Substitutions in a minibinder against adenylate kinase

The target is adenylate kinase from Endopterygota: MKKEAEEKLKAEELRRARAAADIPIIWILGGPGCGKGTQCAKIVEKYGFTHLSSGDLLRNEVASGSDKGRQLQAVMASGGLVSNDEVLSLLNDAIARAKGSSKGFLIDGYPRQKNQGVEFEARIAPADLALYFECSEDTMVQRIMARAAASSVKRDDDNEKTIRARLLTFKQNTNAILELYEPKTLTILQHLLLSFCLRVRYHSYN

The starting binder, which is the first template: MRRVYFPDVDVEIELPERPTAKELEEKAKEFLRSLGVDPDDSDAFASAVVYLLAYLRGAHLPDVEPFKPPR

Modelled complex:
Amino acid sequence: MKKEAEEKLKAEELRRARAAADIPIIWILGGPGCGKGTQCAKIVEKYGFTHLSSGDLLRNEVASGSDKGRQLQAVMASGGLVSNDEVLSLLNDAIARAKGSSKGFLIDGYPRQKNQGVEFEARIAPADLALYFECSEDTMVQRIMARAAASSVKRDDDNEKTIRARLLTFKQNTNAILELYEPKTLTILQHLLLSFCLRVRYHSYN
Amino acid sequence: MRRVYFPDVDVEIELPERPTAKELEEKAKEFLRSLGVDPDDSDAFASAVVYLLAYLRGAHLPDVEPFKPPR
């Protein structure tokens, strides 16, 4: 009871501090191979934003040798899943570290499900915008398979059917996020037939 | 809705203080057209959206160079 109230108060104080500084928080949504990494790099370079990848934060914490990094490594080595609380803690710490020098935050790889978006906003701050980098499944499959072909290690999950099944799961989860957060979401069409085929409108026949 | 002047690129546009995503999209495209930049270029569009949002939130942008569209 008292401990829970203290955690909520601390979280609210952090939210107020970010709002007072008025530093924008942008969620970057998009599947593997959609080109969002290139766009994030340009935004960081030109505008002094901080790119926070949930995957990079986990890997960096493990590599740091911290107590938390060792705990995360043990969970992942046992085949366990890193908890949402751990990911949010890493994101929150990274935001706090960069707050004084950053013009804005690009949050990549989180949320991946709608409940995670709700938790992010409750624990950290409301997102100001979600940028959804939309790319056709065929384009994403092609890029994923090209990366696998460039790898010196063959994997049995490199087949097109397996990749498409993973993209379906990604799309379903992402659609749930987009549905909940539609008023703050912008879609960025990436490398679609529109850029190479002027006869086809990018608002295709969906 | 406010008139906002961007002296570094000599562009004036009307911006809501707290735009919806749709309003921000429309204004980003208007901004790019005023600069002679293709509003359907995904790189330029994403850059313009981020730039305008940062401006409206009072975040400092580098004071040496204003918005530069991708070349």

All structures and binding effects described here are computed, not measured.

1. Binder loop residue A59 only grazes the target's P24 and K103. Would A to V at position 59 cost the binder grip? No, its predicted grip tightens, and this variant becomes the template. Valine rests against both residues, probably because its extra bulk closes a gap. The binder also shifts, bringing its L61 against target Y47 and K103 while giving up salt bridges to target D22.

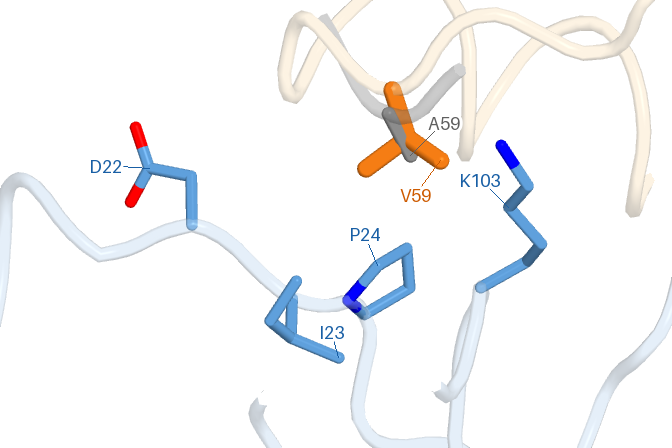
A to V at position 59, with the old side chain gray, the new one orange, and target residues D22, I23, P24 and K103 blue. Each close-up shows one of several predicted models, with close polar atoms joined by dashes; the discussion ignores those that don't recur across predictions.

2. S42, in the binder's second helix, brushes target Q39, I188, L189 and Q190. Is complex formation favoured or disfavoured by S to E at position 42? Disfavoured, in the model, so the template stands. Glutamate lies against target Q190, but the binder moves and its L61 leaves target K103. The new charge finds no salt-bridge partner, which may explain the cost.

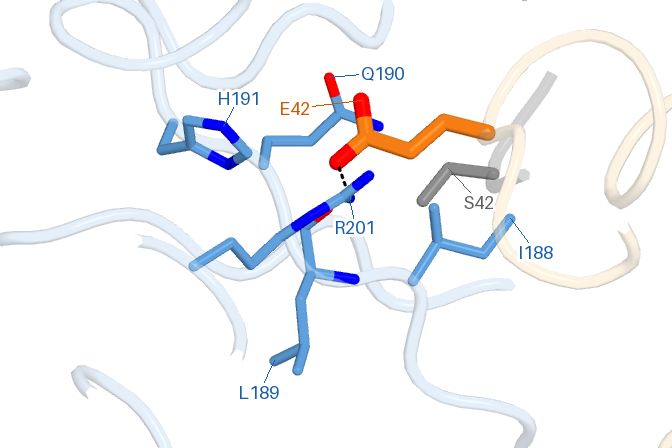
S to E at position 42, with target I188, L189, Q190 and H191.

3. A46, in the binder's second helix, scarcely reaches target Q39 and I188. Does A to I at position 46 weaken the interaction? No, the computed interaction tightens, and the substitution joins the template. Isoleucine nestles among target Q39, I43, F133 and I188, and binder F45 gains contact with target L186. The branched side chain appears to fill a largely hydrophobic hollow that alanine leaves empty.

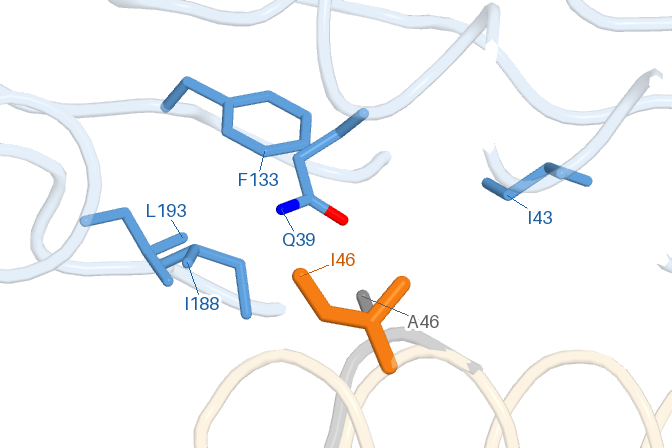
A to I at position 46, with target Q39, I43, F133 and I188.

4. One helical turn along, binder V50 sits against target I43, Y47 and F49. If V to F at position 50 were made, would the binder lose grip? Yes, its predicted grip loosens greatly, and the template keeps valine. The ring additionally reaches target I26, L106 and L131, but the binder shifts: its D43 loses a hydrogen bond to target Q39 and a salt bridge to target K42. Phenylalanine is probably too large to fit without displacing the helix.

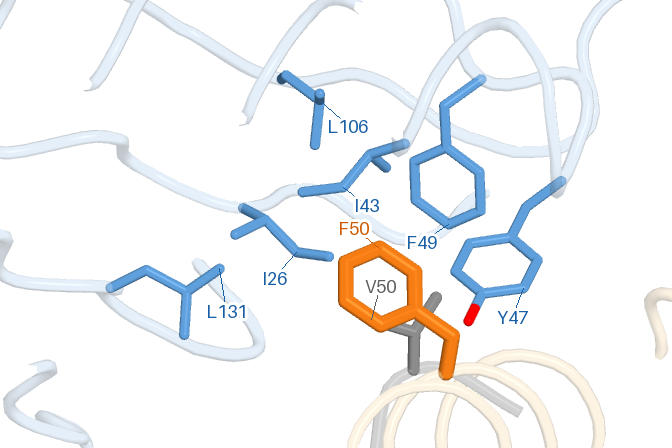
V to F at position 50, with target I26, I43, Y47, F49, L106 and L131.

5. F45, also in the binder's second helix, leans on target L186 and I188. Does F to M at position 45 favour or disfavour the complex? Neither; predicted formation is about the same, and the template is unchanged. Methionine makes no lasting target contact. The binder resettles, with its R18 forming a salt bridge to target D128 and its T20 meeting target P183, which may offset the lost packing.

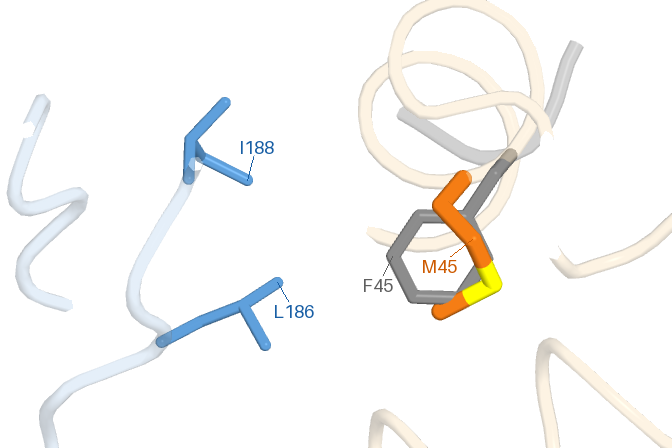
F to M at position 45, with target L186 and I188.

6. Late in the binder's second helix, A54 grazes target P24, while R57 lies against P24 and forms a salt bridge with target D128. Do A to F at position 54 and R to W at position 57 weaken the interaction? Yes, the modelled interaction weakens sharply, and neither is kept. F54 meets target Y47, F49 and K103, and W57 covers target D22, I23, P24 and D128. The salt bridge disappears, and the shifted binder's H60 and L61 let go of target K103. Lost charge pairing, crowding or both could be responsible.

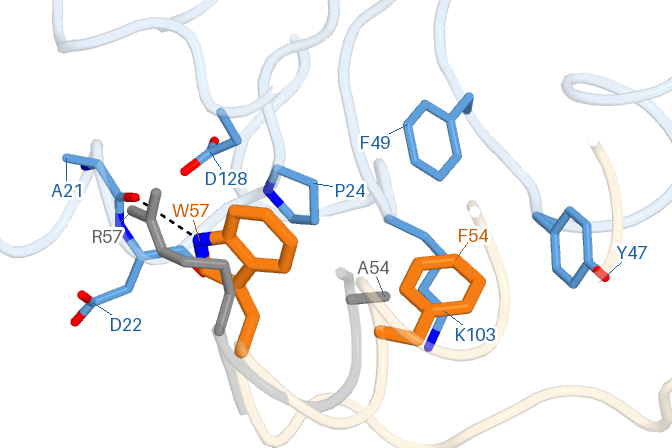
A to F at position 54 and R to W at position 57, with target D22, P24, Y47, F49, K103 and D128.

7. A21, in the binder's first helix, shares a backbone hydrogen bond with target P183 and fits against target K184, T185 and L186. Would A to F at position 21 loosen the binder's hold? Yes, the expected hold is far looser, so alanine stays. Phenylalanine touches target L129, P183 and K184, but the binder moves and the hydrogen bond is lost. Backbones this close probably leave room only for a small side chain.

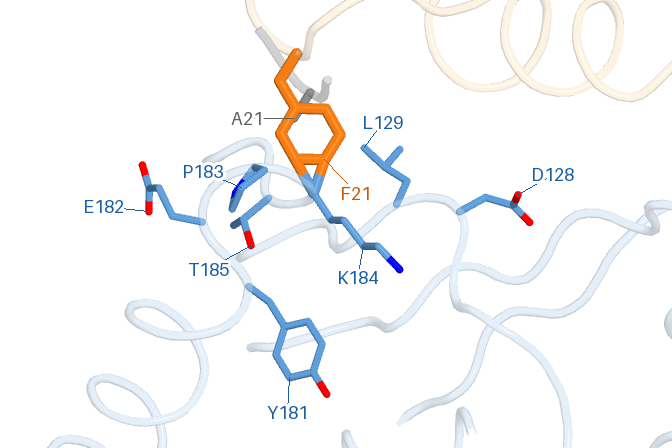
A to F at position 21, with target L129, P183, K184 and T185.

8. The binder's L24, in the first helix, contacts target L129, and its loop residue L61 contacts target Y47 and K103. Is the complex favoured or disfavoured by L to F at position 24 with L to Y at position 61? Neither, by the computation, and the template keeps both leucines. F24 still meets target L129, while Y61 rests on target Y47 and hydrogen-bonds to its backbone. Binder H60 loses its backbone hydrogen bond to target K103, so gains and losses may cancel.

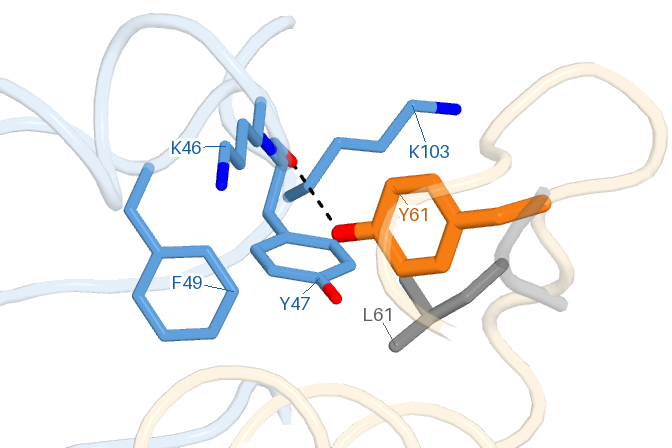
L to Y at position 61, with target K46, Y47, F49 and K103.

9. Binder loop residue P62 skims target K46 and Y47. Does P to E at position 62 weaken the interaction? No, the predicted interaction is essentially unaffected, and proline remains. Glutamate finds no stable partner, despite the nearby lysine. Presumably little is lost because the original contact is so light.

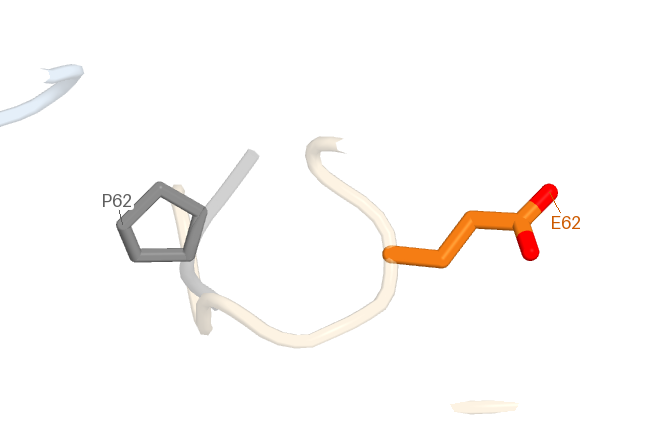
P to E at position 62, with the old binder laid onto the new pose and no target residue near enough to draw.

10. Binder F45 still lies on target L186 and I188. Would a variant with F to I at position 45 lose grip? No, its modelled grip stays about the same, and the template is retained. Isoleucine only brushes target L186, while binder R18 and T20 gain the same contacts as in the methionine variant. The ring's packing seems either modest in value or readily replaced.

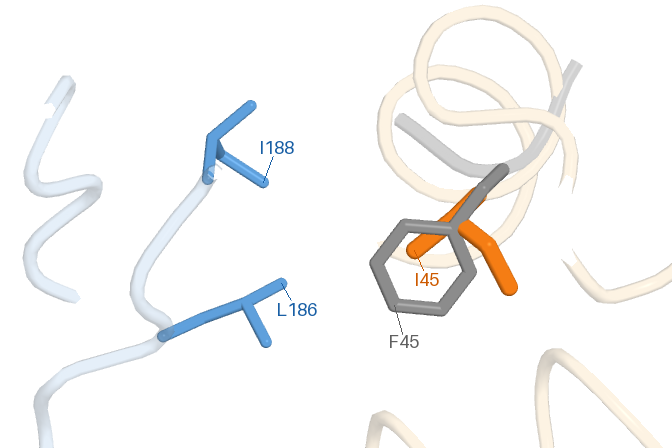
F to I at position 45, with target L186 and I188.

11. The binder's E25, in the first helix, touches target L186, while its S42 has no lasting contact in this template. Do E to G at position 25 and S to V at position 42 favour or disfavour complex formation? They favour it in the prediction, and both enter the template. Glycine hardly reaches L186, and valine settles against target L192. A new hydrophobic contact could help, as could removing a charge beside a leucine, but the trial cannot separate the effects.

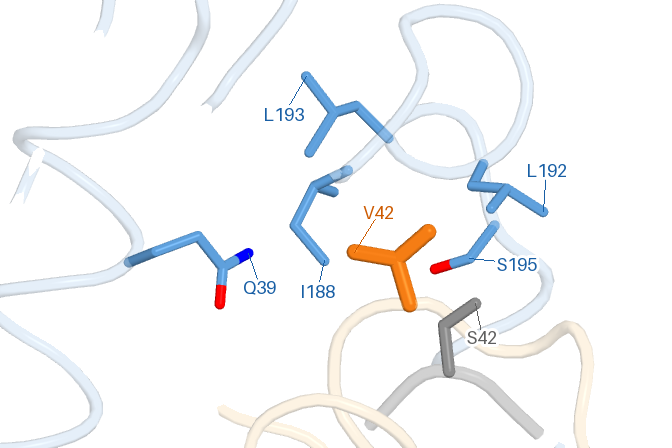
S to V at position 42, with target Q39, I188, L192 and L193.

12. K68, in the binder's tail loop, makes a backbone hydrogen bond with target K46. Is the interaction weakened by K to R at position 68? No, the computed interaction is about as strong, and lysine stays. Arginine holds no steady contact, and binder P62 slips off target Y47, suggesting that these peripheral contacts contribute little.

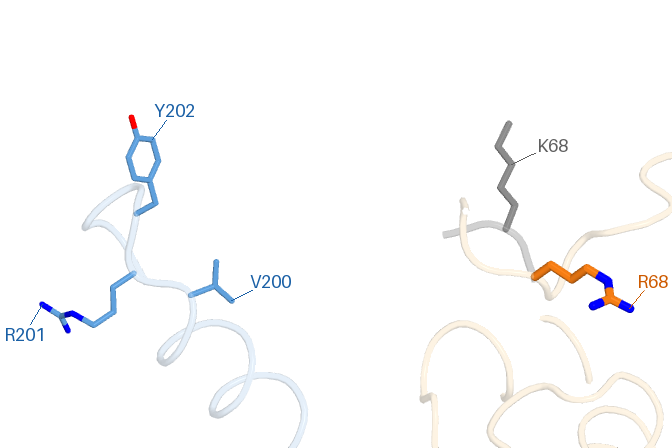
K to R at position 68, with target V200, R201 and Y202.

13. Binder I46 sits among target Q39, I43, F133 and I188, whereas binder loop residue E65 has no stable partner. With I to W at position 46 and E to Y at position 65, would the binder lose grip? Yes, its predicted grip loosens, and the template takes neither. Tryptophan contacts target L131 and F133 but gives up Q39, I43 and I188, while Y65 makes a backbone hydrogen bond with target K46. A poor fit of the large ring is plausible, though the tyrosine may share responsibility.

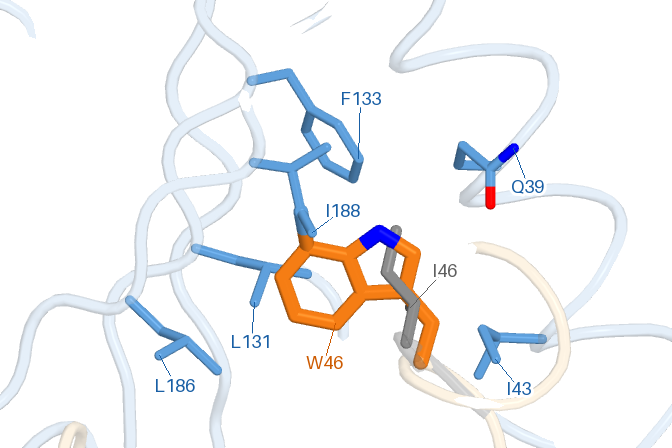
I to W at position 46, with target Q39, I43, L131, F133 and I188.

14. P66, in the binder's tail, touches target Y47 and makes a backbone hydrogen bond with target K46. Is complex formation favoured or disfavoured by P to D at position 66? Favoured, according to the model, and this variant becomes the template. Aspartate trades those contacts for a salt bridge with K46, and binder L24 regains contact with target L129. The acid probably helps because, unlike glutamate at position 62, it is placed to pair with the lysine.

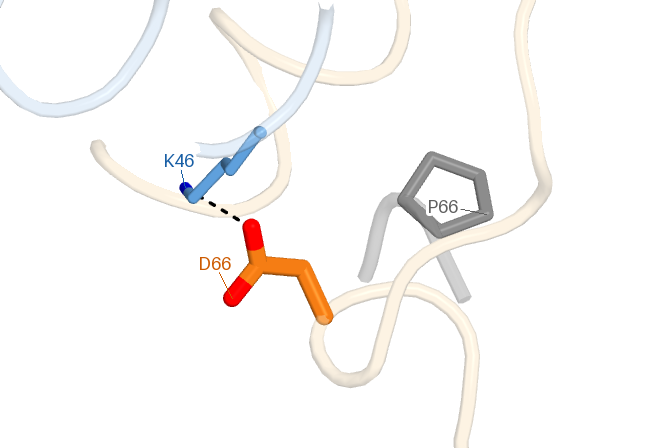
P to D at position 66, with target K46 and the old binder laid onto the new pose.

15. In this template too, binder F45 rests on target L186 and I188. Does F to L at position 45 weaken the interaction? No, predicted binding is essentially unchanged, and phenylalanine remains. Leucine makes no persistent target contact, and nothing is gained elsewhere. Together with methionine and isoleucine, this suggests that the ring adds little, even without compensating contacts.

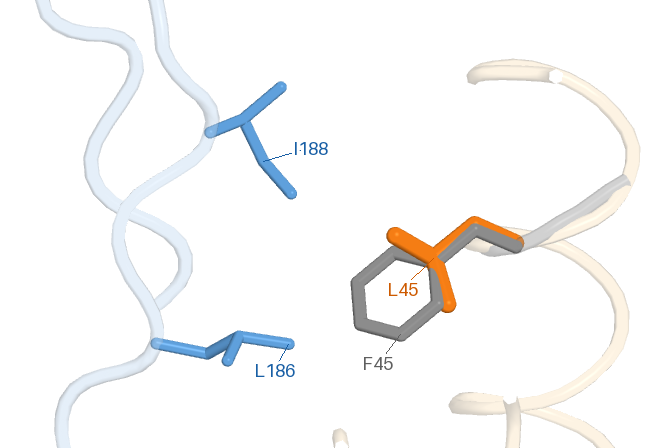
F to L at position 45, with target L186 and I188.

16. Binder V42 now only grazes target Q39 and I188. Does V to P at position 42 favour or disfavour the complex? Neither; computed formation is about the same, so the template keeps valine. Proline lies against target L193 and F196. It is probably tolerated because it is nonpolar and sits near the start of the helix, where its ring disturbs the backbone least.

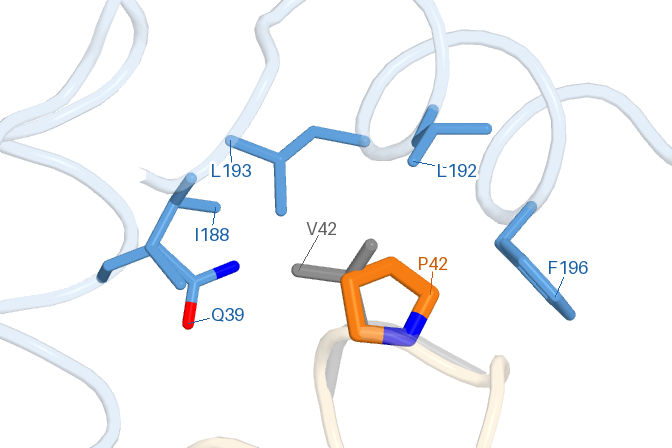
V to P at position 42, with target Q39, I188, L193 and F196.

The best design in the series carries G25, V42, I46, V59 and D66. It ranks far above the start in predicted binding, and its interface is modelled with confidence: MRRVYFPDVDVEIELPERPTAKELGEKAKEFLRSLGVDPDDVDAFISAVVYLLAYLRGVHLPDVEDFKPPR

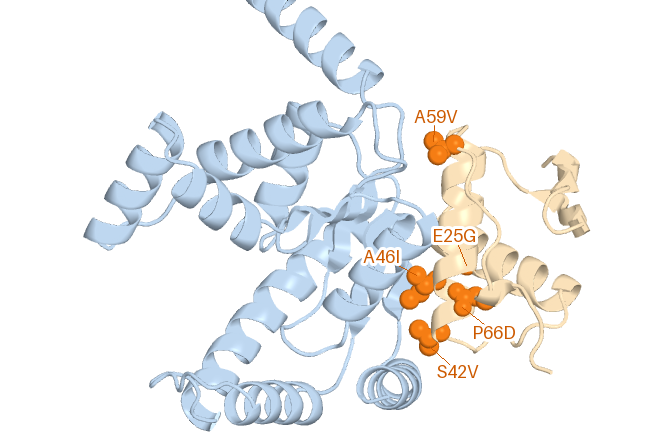
The whole final complex, with the target pale blue, the binder pale orange and side chains that differ from the start as orange spheres.

The predictions favour a binder whose second helix lays medium-sized hydrophobic side chains along the target's nonpolar surface. Isoleucine suits position 46, against target I43, F133 and I188, and valine suits position 50, against target I43, Y47 and F49. In the following loop, valine at 59 reaches target P24 and K103. Position 21 appears to need a small residue so that its backbone can bond to target P183.

Charges are favoured where they have partners. Binder D66 pairs with target K46, and the best design retains binder D43 against target K42 and binder R57 against target D128, though neither of those is tested alone. Position 42 accepts valine or proline, position 45 tolerates several hydrophobic residues, and the substitutions at 62 and 68 make little predicted difference.

The predictions argue against glutamate at 42 and phenylalanine at 21 or 50. Large aromatics at 46, 54 and 57 are also suspect, although that evidence comes from paired substitutions. Added bulk seems to help where it fills a gap, and to hurt where it pushes the binder off contacts it already has.